The target is the endoribonuclease YbeY from Gammaproteobacteria.

Target sequence: MESLVLEVQRVTESSVEIPADEDFRRWVEAALPRNSEPVELVVRLVDEAESRQLNRDYRGKDGPTNVLSFPFEAPPQVPLPLLGDLVICVQVVVREATEQGKEPRAHWAHMVIHGVLHLLGYDHQEGAQAQRMESEEREILRGLDFSDPYDDEA

Starting minibinder: RRRRRWEFLRLLLDRFRPFRDDDGDGLEFIIERFVEARDEGEITSRDAYREIWLYFLKEEFQAEDEEERERIEEEREEFFEELFERFEQ

Predicted starting complex, target first:
């Protein structure tokens, strides 16, 4: 009895190693509330050009970024249980893992979980809210046997 | 294919900007294009709702002021009402 419809869109042309669809599914499911209503979610894997364009168009910022979260909040009459879209820039995630000395799979998992928590309404902008979000991320990652992403600062 | 059809539909949304000019012809024209694409199997209702939401999210973010943002929001609601009726028949 499956409550998640996950679509992974691999539009990147990069040759770097990217997690399998099963990995994305496992990580998204780990971040969802237990016994959640059926939901749909899109993970779109893009290159820097598309990330840069979206970051400018939706955030007013220059340059590509690791993850953009777009919650779906359409009018109530629309019968679509879509949580939203995550747009992940492959090159930024891989570069960050290298620069921060993190295992690539652990960094990928963290980015996905971070994005899902944003779609669920977590806020990372204020101290108390950021602490709650980071605590949730740590707990989810620990349950997946990954190390604490906030444990070390290089 | 389906990806190219989506790019065309997105361009139609941008090109006609029916919601800024209060042009009823633009709304009907675009909705007919989405219905045609759905009927031909080129897109799904799910993907149409998703892409249209993303289009309006961008337009509302880029609005010049609160008055324009509210106008776009009203147009978004009208668009979804009409699309829902056409898709869920």
């Amino acid at each position: 009895m499956e409550s998640l419809v996950l679509e992974v869109q691999r539009v990147t042309e990069s040759s770097v190693e990217i997690p399998a669809d099963e990995d994305f599914r496992r990580w998204v499911e780990a971040a969802l509330p237990r016994n959640s209503e059926p939901v749909e979610l899109v993970v779109r894997l893009v290159d820097e050009a598309e990330s840069r364009q979206l970051n400018r168009d939706y955030r007013g910022k220059d340059g590509p970024t690791n993850v953009l979260s777009f919650p779906f909040e359409a009018p109530p009459q629309v019968p679509l249980p879509l949580l939203g879209d995550l747009v992940i820039c492959v090159q930024v995630v891989v570069r960050e893992a290298t620069e921060q000395g993190k295992e690539p799979r652990a960094h990928w998992a963290h980015m996905v979980i971070h994005g899902v928590l944003h779609l669920l309404g977590y806020d990372h902008q204020e101290g108390a809210q950021a602490q709650r979000m980071e605590s949730e991320e740590r707990e989810i990652l620990r349950g997946l046997d990954f190390s604490d992403p906030y444990d070390d600062e290089a | 294919r389906r990806r190219r059809r989506w790019e065309f539909l997105r361009l139609l949304l941008d090109r006609f900007r029916p919601f800024r000019d209060d042009d009823g012809d633009g709304l009907e024209f675009i909705i007919e294009r989405f219905v045609e694409a759905r009927d031909e199997g080129e897109i799904t209702s799910r993907d149409a709702y998703r892409e249209i939401w993303l289009y309006f999210l961008k337009e509302e973010f880029q609005a010049e002021d609160e008055e324009e943002r509210e106008r776009i929001e009203e147009e978004r609601e009208e668009f979804f009402e009409e699309l829902f009726e056409r898709f869920e028949q």

All structures and outcomes here are a model's predictions, unverified by experiment.

## Trial 1

Q: What happens if the binder takes R to L at position 50 and F to M at position 80?

A: The pair is predicted to be severely damaging, so the starting design remains the incumbent. Binder R50 forms a salt bridge with target D85, which leucine cannot, while F80 rests against target A74, P75 and V78. The variant cannot be placed reliably, so its contacts are unknown.

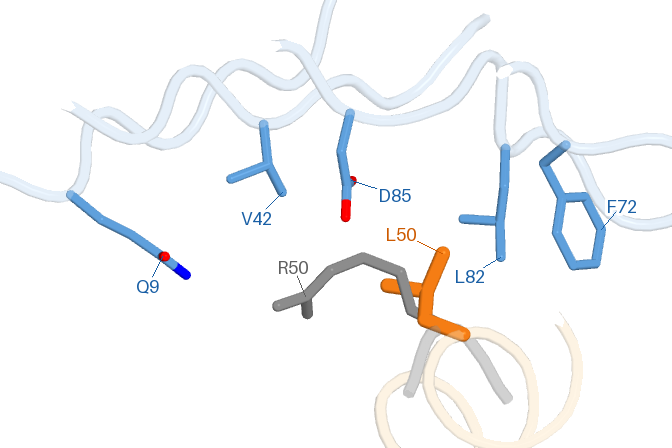
R to L at position 50 near target V42, L82 and D85, with the old side chain gray, the new orange and target residues blue. Only one of the repeated predictions is pictured each time, with dashes for its possible hydrogen bonds; the discussion ignores those that don't recur across predictions.

## Trial 2

Q: What about Y to T at position 49 and Q to R at position 62?

A: They are predicted to weaken binding and are dropped. The smaller threonine keeps target L80 and trades V78 for F72 and L82. Arginine loses glutamine's hydrogen bond to the target D57 backbone. Either could be responsible.

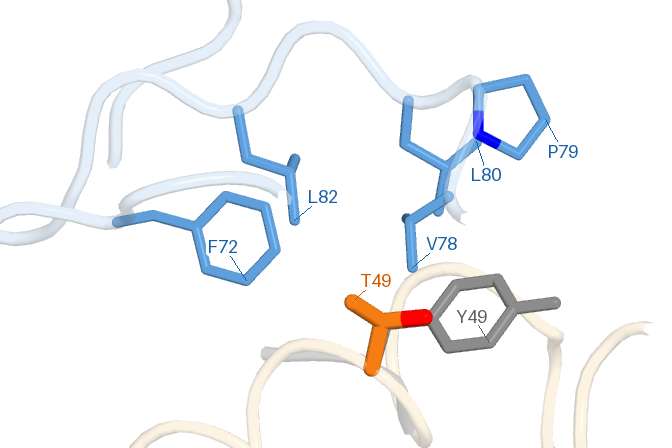
Y to T at position 49, near target F72, V78, L80 and L82.

## Trial 3

Q: How do E to I at position 81 and F to Y at position 84 fare?

A: They are predicted to stabilize the complex, and both join the incumbent. On binder helix 4, glutamate only grazes target Q77, whereas isoleucine packs against P75 and Q77. Tyrosine keeps target V78 and P79 and exchanges Q77 for L80. Added nonpolar contact plausibly suits this largely hydrophobic loop.

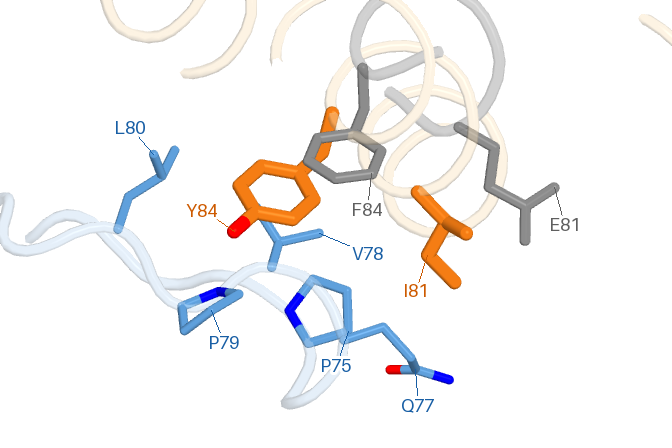
E to I at position 81 and F to Y at position 84, beside target P75, Q77, V78, P79 and L80.

## Trial 4

Q: What follows from F to N at position 61 and Q to K at position 62?

A: By the model, this variant is less likely to bind, and the incumbent stays. On binder helix 3, F61 covers target D57 through G60, a surface that small, polar asparagine hardly reaches. Lysine also gives up the hydrogen bond to target D57.

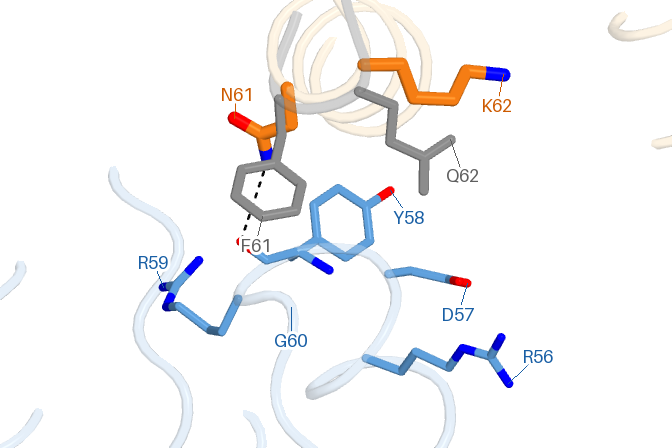
F to N at position 61 and Q to K at position 62, beside target R56 through G60.

## Trial 5

Q: And Y to M at position 49 with L to R at position 54?

A: The pair is predicted to destabilize the complex greatly and is discarded. Methionine keeps target L80 and adds F72. Arginine gains a salt bridge with target D85 but loses leucine's packing against F70. A charge may be poorly suited beside that aromatic ring.

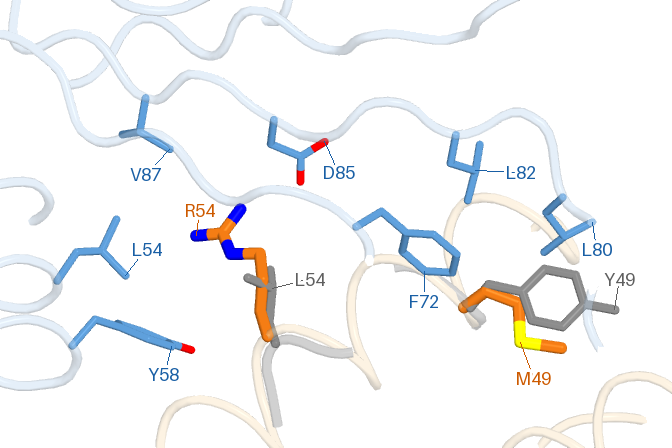
Y to M at position 49 and L to R at position 54, near target Y58, F72, L80 and D85.

## Trial 6

Q: What comes of R to S at position 46 and A to I at position 48?

A: They are predicted to be advantageous, and both are carried forward. Serine replaces a salt bridge to target E40 with a hydrogen bond, while position 48 has no lasting target contact either way. Elsewhere, binder R2 pairs with target E7, and binder Y49 and F80 gain target F72 and P75, respectively. The benefit may therefore be indirect.

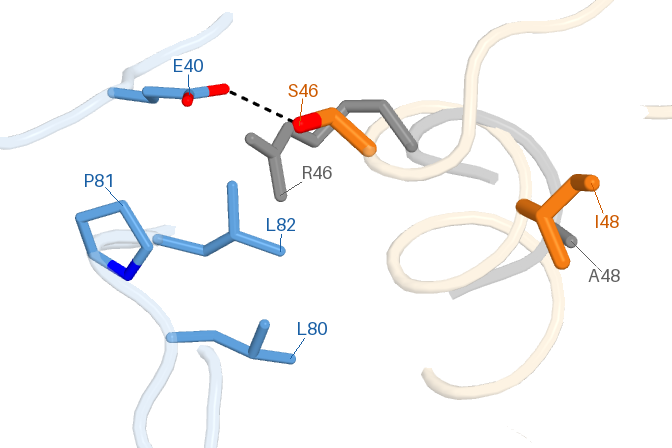
R to S at position 46 and A to I at position 48, with target E40, L80 and L82.

## Trial 7

Q: How about R to E at position 3 and L to M at position 54?

A: They are predicted to be tolerated, with no clear gain, so the incumbent stands. Methionine preserves the backbone hydrogen bond to target Y58 and the packing against F70, and also leans on Y58, apparently a fair hydrophobic substitute. Position 3 stays off the target, though binder R2 loses its salt bridge.

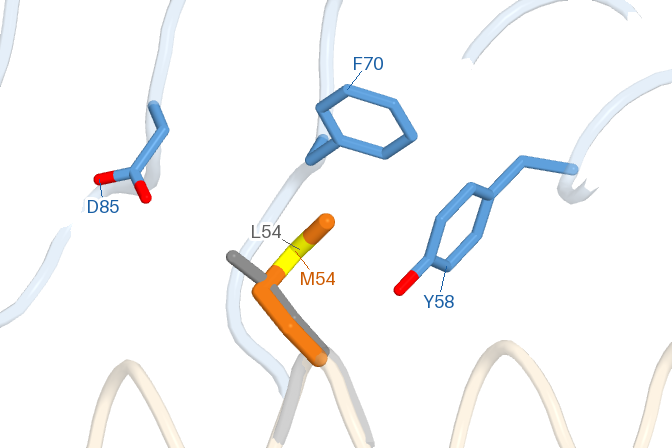
L to M at position 54, near target Y58, F70 and D85.

## Trial 8

Q: What do Y to D at position 49 and L to I at position 54 do?

A: The model makes this variant far less likely to bind, and it is set aside. Binder Y49 lies against target F72 and L80, and binder L54 against target F70. Burying aspartate is probably costly, and isoleucine branches differently from leucine, but there is no dependable structure to check either idea.

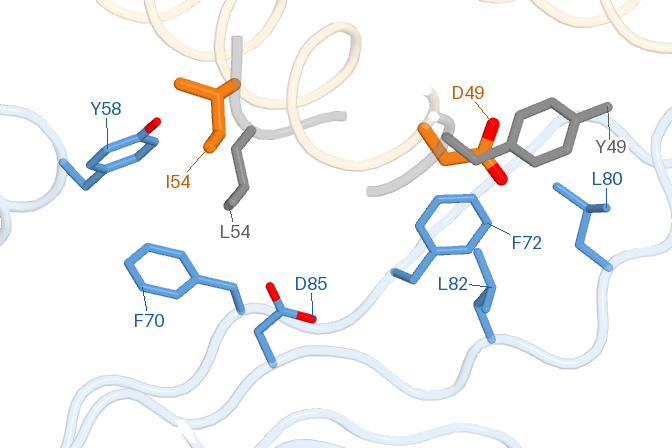
Y to D at position 49 and L to I at position 54, overlaid on the incumbent's pose near target F70, F72 and L80.

## Trial 9

Q: Where do R to H at position 50 and I to H at position 81 lead?

A: They are predicted to weaken binding sharply, and neither is kept. Binder H50 hydrogen-bonds to target D85, but the salt bridge is gone. Binder H81 leaves target P75 and Q77 for V78. Mostly neutral histidine may be a poor replacement for arginine's charge.

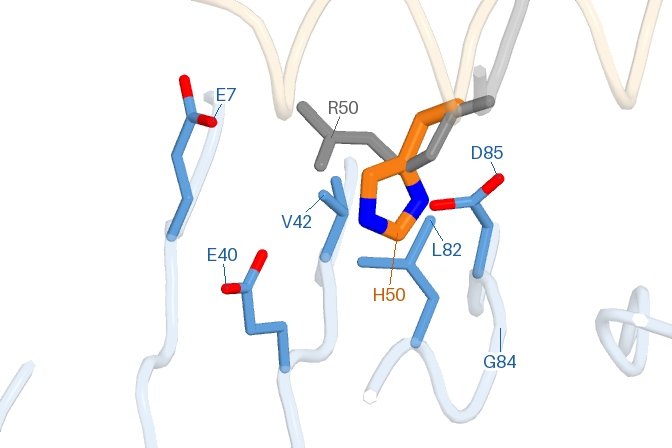
R to H at position 50, near target V42, L82, G84 and D85.

## Trial 10

Q: What is the effect of Q to N at position 62 and F to T at position 80?

A: The pair is predicted to be damaging, leaving the incumbent in place. Asparagine retains the hydrogen bond to target D57, whereas threonine touches target V78 instead of F72 and P75. The missing ring is thus the likelier cause.

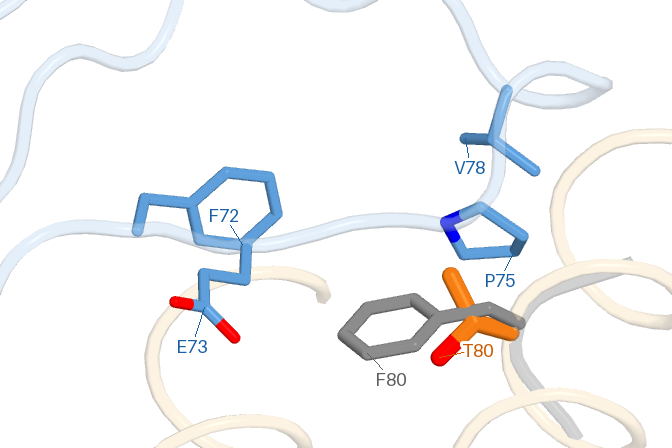
F to T at position 80, near target F72, P75 and V78.

## Trial 11

Q: What about Y to L at position 49 with F to H at position 61?

A: Binding is predicted to weaken greatly, so both are dropped. Leucine holds target L80 but loses F72. Histidine holds target Y58 and R59 but loses D57 and G60. Both smaller side chains seem to leave useful surface uncovered.

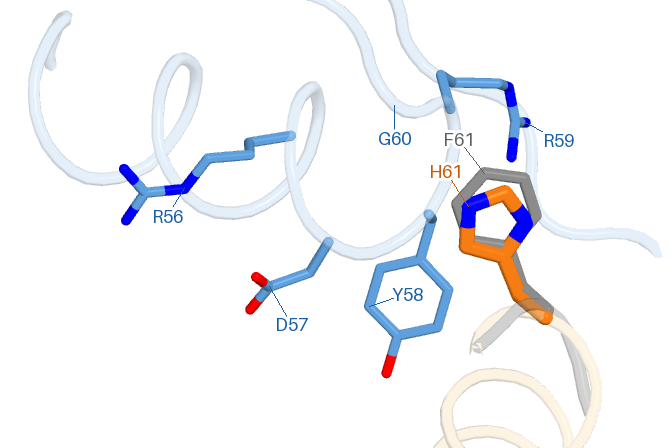
F to H at position 61, beside target R56 through G60.

## Trial 12

Q: How does the design respond to Y to D at position 55 and F to W at position 61?

A: It is much less likely to bind, by the model, and the incumbent remains. Tryptophan loses target G60 and hydrogen-bonds to the D57 backbone, while binder Q62 loses its own bond there. Position 55 only brushes target Y58, before and after. These shifts do not readily explain so large a drop.

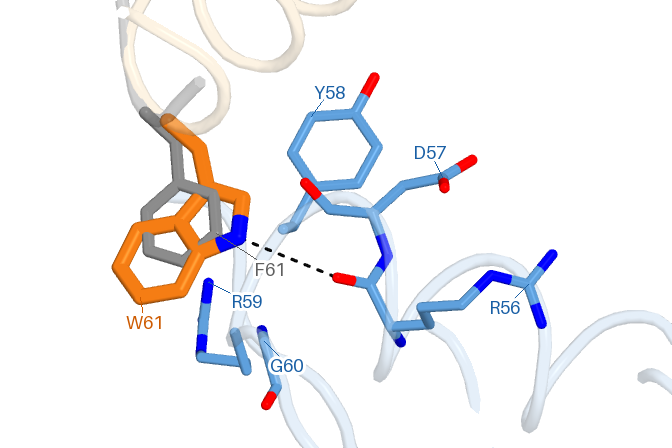
F to W at position 61, beside target R56 through G60.

## Trial 13

Q: And R to N at position 50 with F to Y at position 61?

A: They are predicted to be highly damaging and are not retained. Asparagine hydrogen-bonds to target D85 but loses the salt bridge and the contact with V42. Tyrosine, although just a hydroxyl larger than phenylalanine, rests on target Y58 alone. Both losses may contribute.

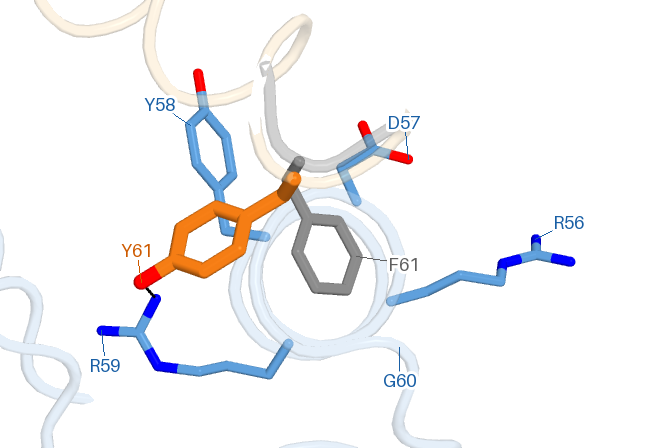
F to Y at position 61, beside target R56 through G60.

## Trial 14

Q: What results from S to G at position 46 and D to E at position 47?

A: The changes are predicted to destabilize the complex, so the incumbent holds. Glutamate escapes aspartate's close approach to the like-charged target E7, but glycine loses the hydrogen bond to target E40. Its flexibility may also loosen binder helix 3.

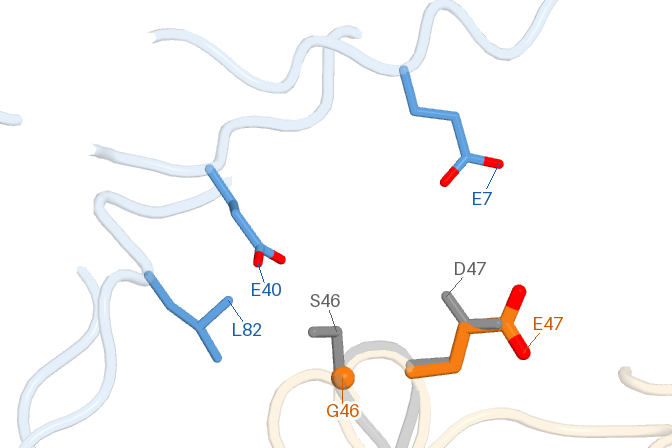
S to G at position 46 and D to E at position 47, near target E7, E40 and L82.

## Trial 15

Q: How do Y to M at position 49 and E to M at position 77 fare?

A: They are predicted to weaken binding and are left behind. Binder M49 still meets target F72 and L80, and binder M77 keeps target P75 while adding A74. The contacts do not explain the decline, though flexible methionine may fit less snugly than a ring.

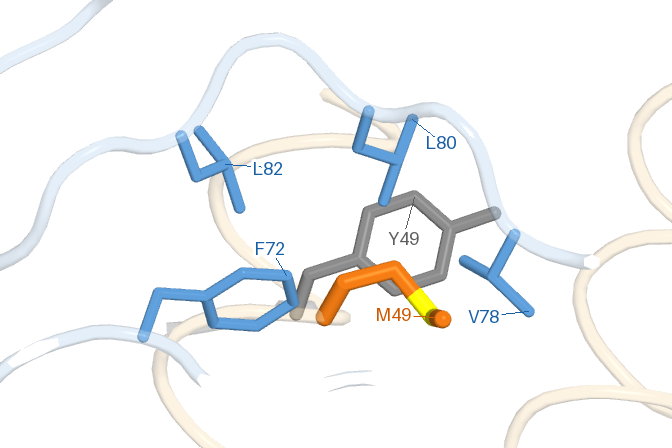
Y to M at position 49, near target F72, V78, L80 and L82.

## Trial 16

Q: What happens with Y to L at position 55 and F to A at position 61?

A: By the model, binding becomes less likely, and the incumbent stays. Position 55 remains at the fringe of target Y58. Alanine reaches only that residue, and losing target D57, R59 and G60 plausibly accounts for the cost.

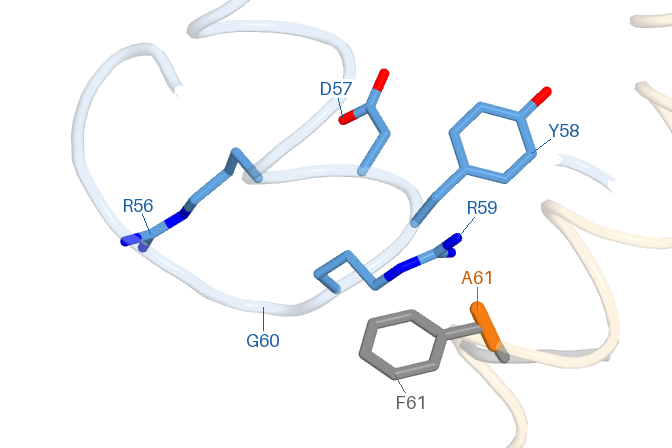
F to A at position 61, beside target R56 through G60.

## Trial 17

Q: What about R to A at position 50 and F to L at position 61?

A: They are predicted to destabilize the complex severely, and neither is adopted. Alanine loses the salt bridge to target D85 and the packing against V42. Leucine meets only target Y58, and binder Q62 loses its hydrogen bond. Two separate patches appear to suffer together.

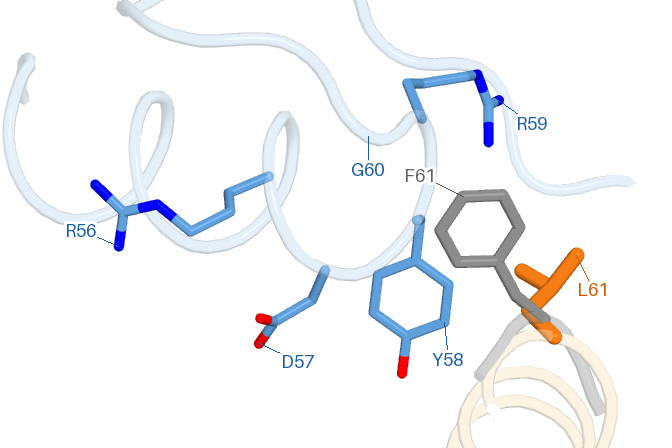
F to L at position 61, beside target R56 through G60.

## The overall design and its interface

The best design combines R to S at position 46, A to I at position 48, E to I at position 81 and F to Y at position 84. By the model, it is far more likely to bind than the start, and its interface is predicted with confidence.

Final sequence: RRRRRWEFLRLLLDRFRPFRDDDGDGLEFIIERFVEARDEGEITSSDIYREIWLYFLKEEFQAEDEEERERIEEEREEFFIELYERFEQ

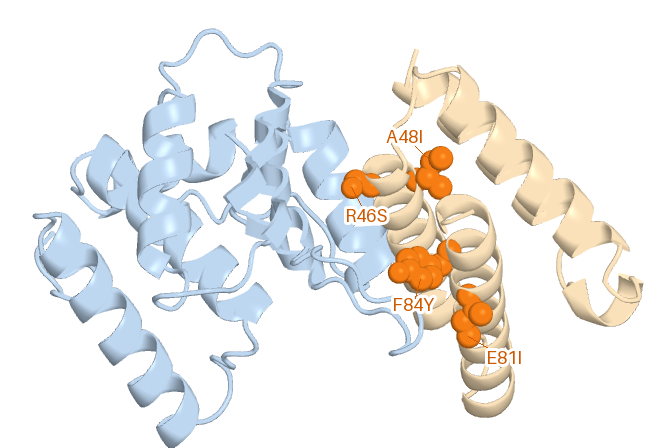
The final complex, with the target pale blue, the binder pale orange and side chains that differ from the start as orange spheres.

Because changes come in pairs, each position's role is an inference. On binder helix 3, the predictions favor arginine at 50 for target D85, tyrosine at 49 for target F72 and L80, leucine or methionine at 54 for target F70, and phenylalanine at 61 over target D57 through G60. Hydrogen-bonding side chains at 46 and 62 suit target E40 and D57. Binder W53, L57 and K58 also carry contacts, but alternatives are untested. On helix 4, the predictions favor rings at 80 and 84 and isoleucine at 81, along the target loop from F72 to L80.

They argue against charges at binder positions 49 and 54, glycine at 46, smaller side chains at 49 or 80, and replacing R50 or F61, even when the substitute keeps a hydrogen bond or an aromatic ring.